The binder covers a patch near the N-terminus of a bacterial cytidine deaminase, where a helix runs alongside a pair of strands. The middle of this surface is hydrophobic, and its rim is polar and charged. The binder is a 114-residue nanobody (VHH).

Target sequence: MSSNGGTTSPGDEDLVRIASLTRQRAYAPYSQYRVGAAIRTRRGKVTAGANVENASYGLTVCAERNAVFQAVNAGEKGFEVIAVVADDLPRPCGACLQVLTEFCEPELRVILASAAGAREVARLADLLPRPFKLEQRD

Starting binder sequence: QVQLVETGGGLVQPGGSLRLSCTASGFTDFSGVVTWYRQAPGKQRELVAVIFTLTGTANYTDSVRGRFTISRDNTKNMVYLQMNSLKPEDTAVYYCNVVTSESWGQGTQVTVSS

Numbering is sequential along each chain and follows no antibody scheme. At the start, binder V33, T35, L47, V50 and F52 gather around target I18, while binder Y37 hydrogen-bonds to target D14. All structures and binding effects here come from computation and would need experiments to confirm them.

## Candidate 1: L54N+V99F

Does L54N+V99F retain, exceed or fall short of the starting design's predicted binding?

Result: It is predicted to fall far short. Originally, L54 in CDR2 lies against target K45, A74 and E76, and V99 in CDR3 against target D14 and R40. The variant cannot be placed reliably on the target, so its contacts offer no explanation. Neither mutation is kept.

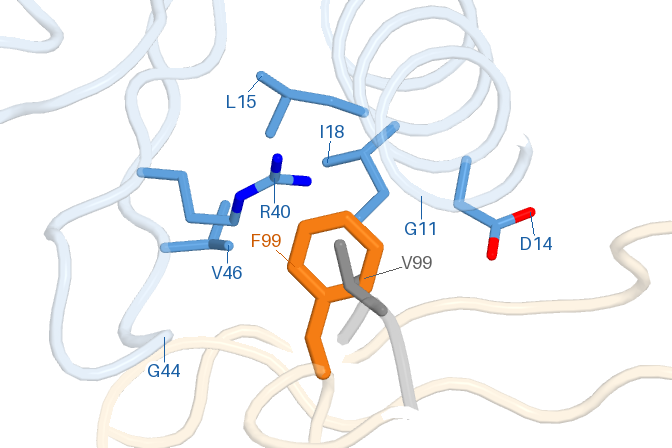
V99F is shown near target D14, R40 and V46, with the old side chain gray, the new one orange and target residues blue. These views use one predicted model apiece and draw its polar contacts as dashes; the text counts only contacts that most of the models share.

## Candidate 2: V99N

What would you expect if V99N alone were applied to the starting design?

Result: Expect stronger binding, probably. Position 99 leaves target D14 and R40 for G44. Elsewhere, binder D29 gains a salt bridge to target K45, the backbone of binder A58 hydrogen-bonds to target R25, and binder T100 meets target G11. A small amide may suit this polar rim better than valine does. This candidate becomes the running best.

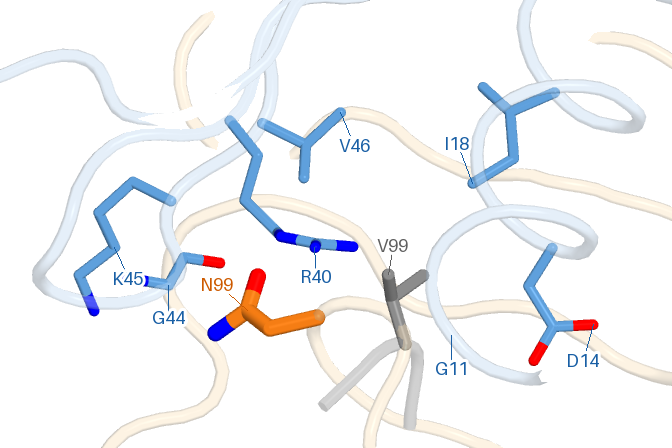
V99N is shown with target D14, R40, G44 and K45.

## Candidate 3: T100A

In short, what is the expected effect of T100A on binding?

Result: It is expected to diminish binding. In CDR3, T100 touches target G11, D14 and L15 and hydrogen-bonds to R40. Alanine, which has no hydroxyl, keeps only the D14 and L15 contacts. A new contact between binder N99 and target V46 apparently cannot compensate, and T100 stays.

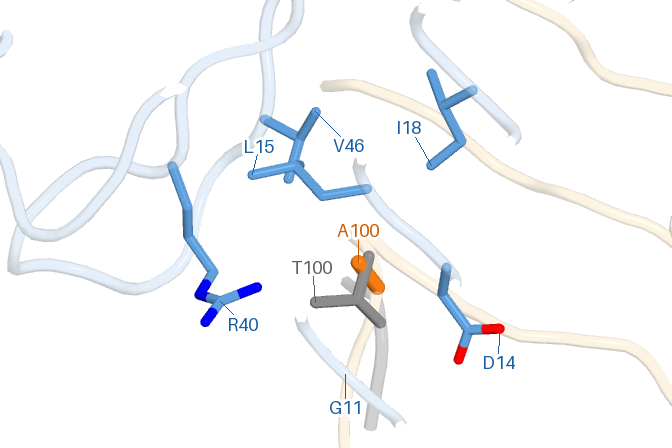
T100A is shown with target G11, D14, L15 and R40.

## Candidate 4: N99F

Does N99F match, exceed or fall short of the running best?

Result: Its predicted binding falls short. Phenylalanine rests on target R40 and V46 in place of G44. Some packing is gained elsewhere, but hydrogen bonds from binder S31, A58 and R65 to target K45, R25 and Q24, respectively, disappear. The bulky ring may shift how the binder sits. N99 stays.

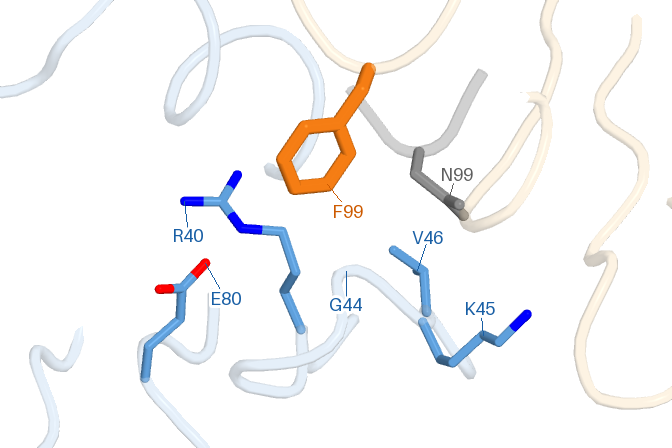
N99F is shown with target R40, G44, K45 and V46.

## Candidate 5: F52V+N99F

What would you expect from applying F52V+N99F to the running best?

Result: Expect much weaker binding, most likely. Beforehand, F52 in CDR2 contacts target I18 and A48, and binder N99 contacts target G44. Afterward, no dependable binding arrangement emerges. The pair fares worse than N99F alone, suggesting that valine adds a cost, at least in this combination. Both mutations are dropped.

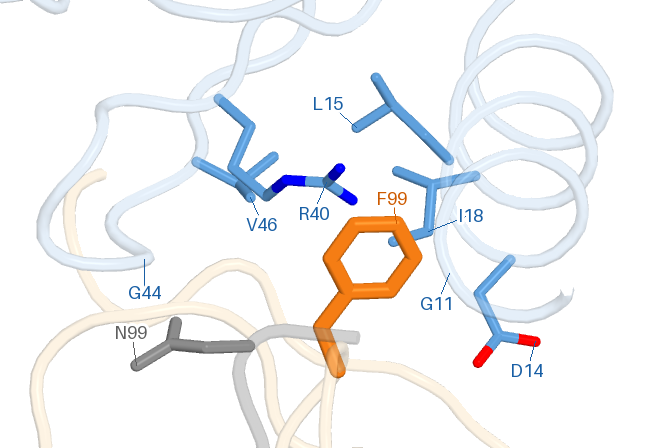
N99F is shown among target D14, I18, R40 and V46.

## Candidate 6: G32Y

Briefly, how is G32Y expected to affect binding?

Result: It is expected to weaken binding. G32 in CDR1 only grazes target K45 and V46. Tyrosine settles against K45, and binder L54 gains contact with target A74, so the contacts do not explain the loss. Perhaps the loop benefits from the backbone freedom of glycine, which is kept.

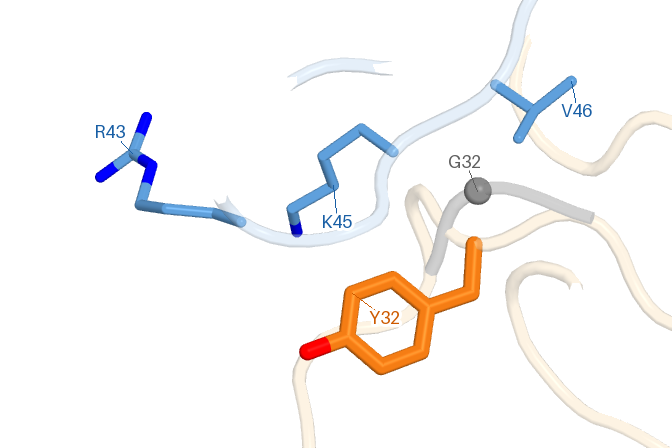
G32Y is shown with target R43, K45 and V46.

## Candidate 7: V50K

Does V50K retain, exceed or fall short of the running best's predicted binding?

Result: It is predicted to fall far short. V50 in CDR2 sits against target L21, on the hydrophobic face of the helix. The lysine variant has no convincing modelled position, plausibly because a long, charged side chain is costly to bury here. V50 stays.

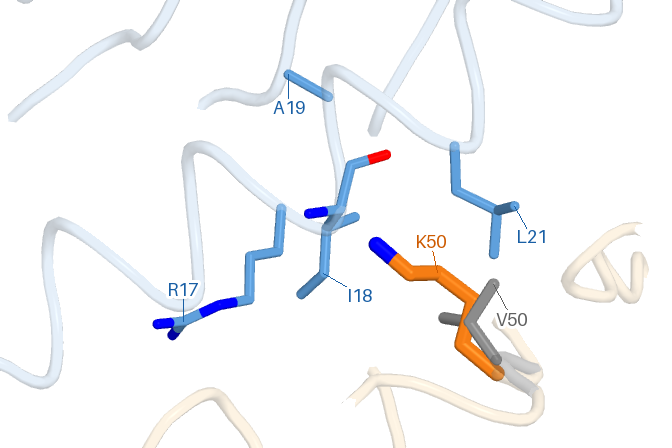
V50K is laid onto the earlier design's pose, beside target R17, I18 and L21.

## Candidate 8: V33K+L54Q

What would you expect if the binder carried V33K+L54Q?

Result: Much weaker binding is expected. V33 in CDR1 contacts target I18 and V46, whereas binder L54 only brushes the target surface. The variant yields no reliable complex. A charge beside two hydrophobic residues seems the likelier cause, although the mutations are not separated. Neither is kept.

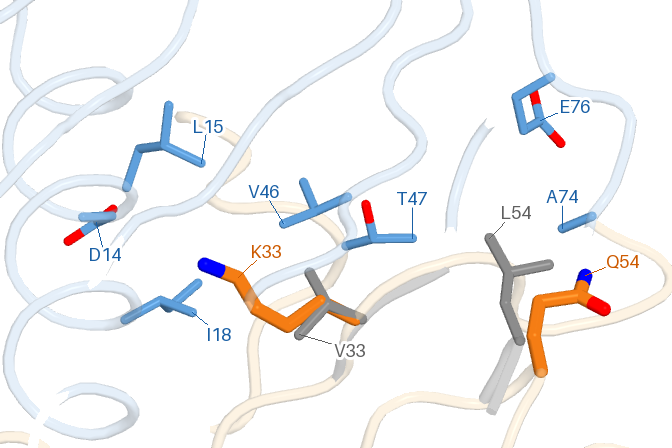
V33K+L54Q is laid onto the earlier design's pose, near target I18, V46, T47 and E76.

## Candidate 9: T100V

What is the expected effect of T100V?

Result: It is expected to diminish binding greatly. Valine replaces threonine's hydroxyl with a methyl group. It touches target G11 and V46 and makes a backbone hydrogen bond to R40, but gives up D14 and L15. Binder V33 also loses target I18, and binder E102 loses its hydrogen bond to the target G11 backbone. Similar shape seems insufficient here, and T100 stays.

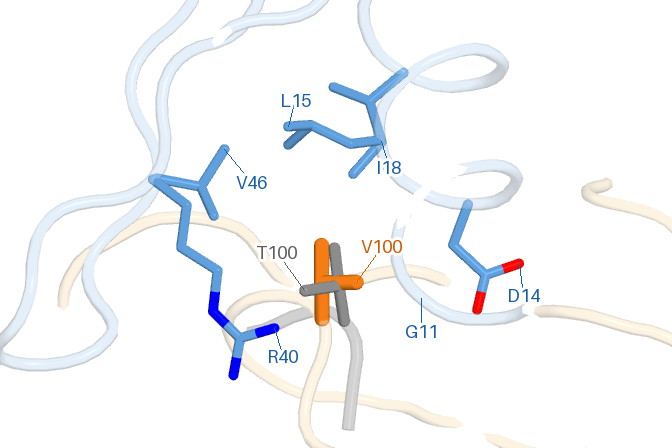
T100V is shown with target G11, D14, L15, R40 and V46.

## Candidate 10: F52L

Does F52L match, exceed or fall short of the running best?

Result: It exceeds it in predicted binding. Phenylalanine lies against target I18 and A48, while leucine scarcely reaches A48. However, the backbone of binder Y60 now hydrogen-bonds to target Q24 and binder N99 meets target V46, although binder E102 loses its bond to target G11. The smaller side chain may let other parts of the interface settle. F52L joins V99N in the running best.

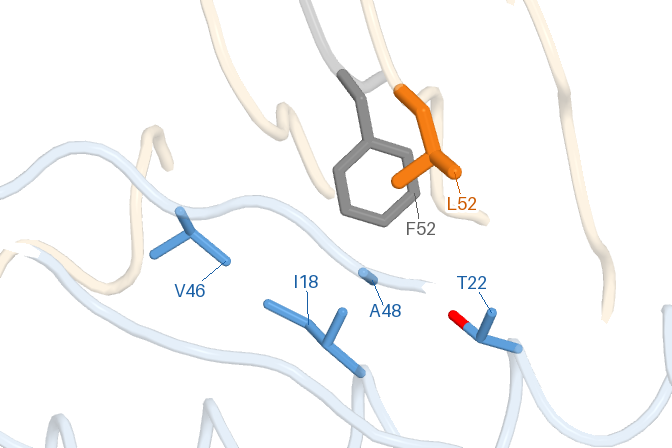
F52L is shown with target I18, T22, V46 and A48.

## Candidate 11: V33A+L54N

What would you expect from adding V33A+L54N?

Result: Expect stronger binding, probably. Alanine gives up valine's contact with target I18, but stays against V46 and forms a backbone-to-backbone hydrogen bond with it, perhaps because the chains can approach more closely. Binder L54 has no steady contact by now, and asparagine only skims target T47 and Q70. Binder L47 gains target I18, and binder E102 regains its bond to target G11. Neither mutation can be credited alone, and both enter the running best.

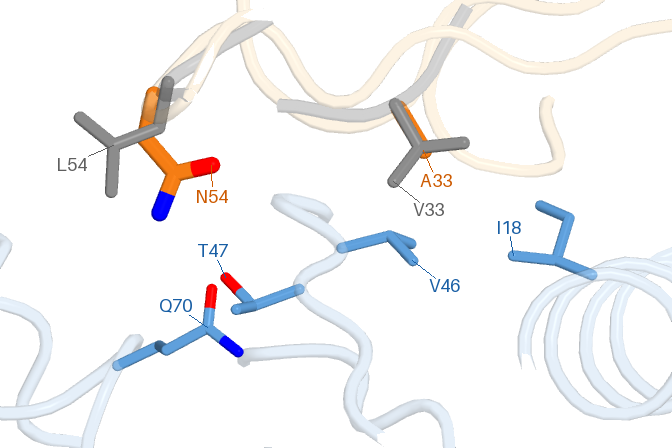
V33A+L54N is shown with target I18, V46, T47 and Q70.

## Candidate 12: V50A

In brief, what is V50A expected to do to binding?

Result: It is expected to have little effect. Valine now contacts target I18 and L21, whereas alanine hardly reaches L21. Binder N59 picks up target Q24, which may offset the loss. This position appears to tolerate shrinking far better than it tolerates lysine. With no clear gain, V50 stays.

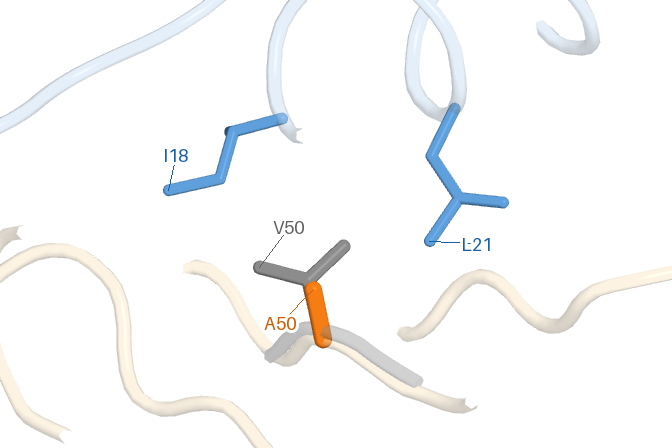
V50A is shown with target I18 and L21.

## Candidate 13: D29N+N59S

Does D29N+N59S retain, exceed or fall short of the running best's predicted binding?

Result: It is predicted to roughly retain it. D29 in CDR1 no longer holds a steady target contact, and asparagine makes none either. In CDR2, serine preserves N59's contact with target L21 but loses the hydrogen bond to R25, which seems dispensable in this pairing. Neither mutation is carried forward.

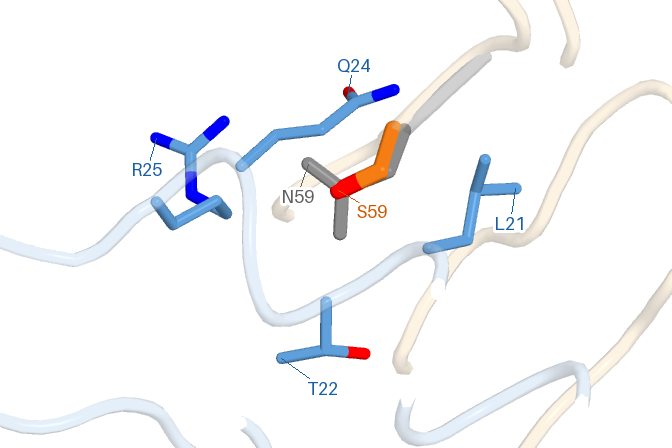
N59S is shown with target L21, Q24 and R25.

## Candidate 14: E102T

What would you expect if E102T were applied to the binder?

Result: Expect roughly unchanged binding. E102 in CDR3 touches target P10 and G11 and hydrogen-bonds to S9 and the G11 backbone. Threonine keeps only the P10 contact. Hydrogen bonds at this edge may be worth little because water competes for them. The running best keeps E102.

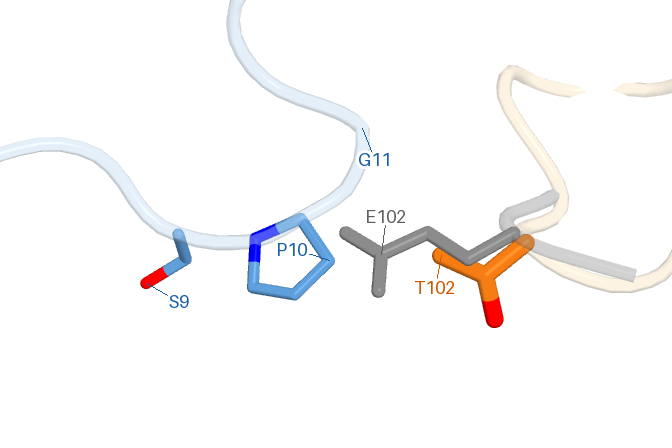
E102T is shown with target S9, P10 and G11.

## Candidate 15: A33V+T57Y

In short, what is the expected effect of A33V+T57Y?

Result: It is expected to diminish binding sharply. Valine recovers target I18 but loses the backbone pairing with V46. In CDR2, tyrosine rests on target R25, as T57 does. Binder N59 trades its hydrogen bond to target R25 for one to the L21 backbone, while binder L47 and Y60 lose target I18 and Q24, respectively. Added bulk at either position could be displacing the binder. Both mutations are dropped.

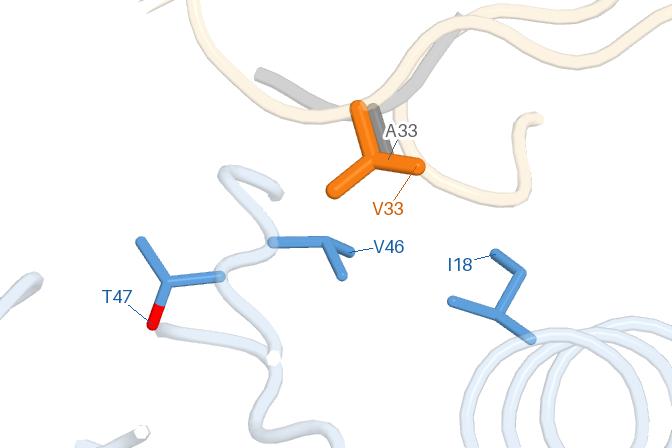
A33V is shown with target I18, V46 and T47.

## Candidate 16: T100Q

Does T100Q match, exceed or fall short of the running best?

Result: Its predicted binding falls far short. Glutamine keeps threonine's contact with target D14 and a hydrogen bond to R40. It also reaches target V46 and bonds to the G11 backbone, but loses L15. Binder L47 and N99 lose their packing against target I18 and V46, respectively, and binder E102 loses its bond to target G11. Hydrogen bonding apparently needs to come with a compact shape here, and T100 stays.

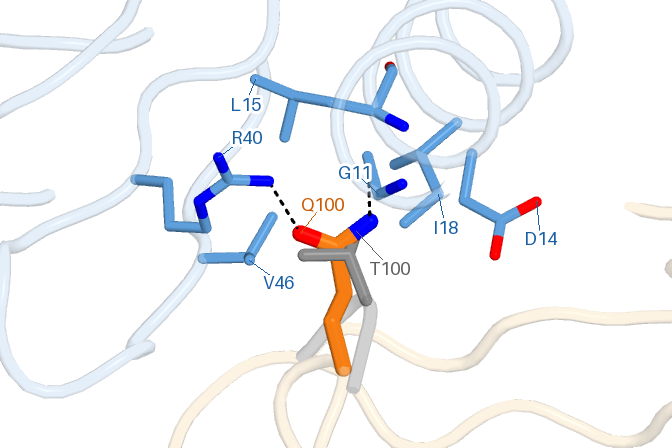
T100Q is shown with target G11, D14, L15, R40 and V46.

## What this target wants from a binder

The best design overall is candidate 11, which carries V33A+F52L+L54N+V99N. It is predicted to bind far better than the starting design, and its interface is modelled with confidence.

Final binder sequence: QVQLVETGGGLVQPGGSLRLSCTASGFTDFSGAVTWYRQAPGKQRELVAVILTNTGTANYTDSVRGRFTISRDNTKNMVYLQMNSLKPEDTAVYYCNVNTSESWGQGTQVTVSS

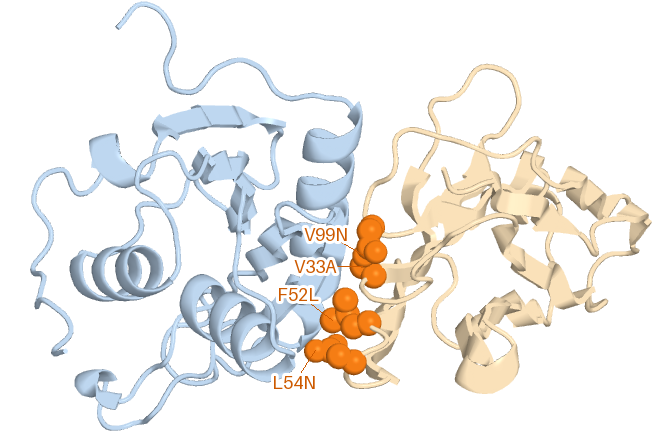
The whole final complex is shown with the target pale blue, the binder pale orange and side chains that differ from the start as orange spheres.

The predictions favor an uncharged surface of modest bulk over target I18, L21, V46 and A48, supplied by binder A33, T35, L47, V50 and L52. Leucine is preferred to phenylalanine at binder position 52, and either valine or alanine serves at 50. Alanine at 33 accompanies backbone pairing with target V46, although its benefit is seen only together with L54N.

In CDR3, the predictions favor compact polar residues: asparagine at 99, along target G44 to V46, and threonine at 100, which both fits against the helix and hydrogen-bonds to target R40. Around the rim, binder Y37 hydrogen-bonds to target D14, and the backbones of binder A58 and Y60 bond to target R25 and Q24. The side chains at binder positions 29, 59 and 102 appear more forgiving.

The changes to avoid, by these predictions, are lysine at 50 and probably at 33, tyrosine at 32, phenylalanine at 99, the pair A33V+T57Y, and alanine, valine or glutamine at 100. On this surface, a side chain's own contacts often seem to matter less than how it lets the rest of the binder sit.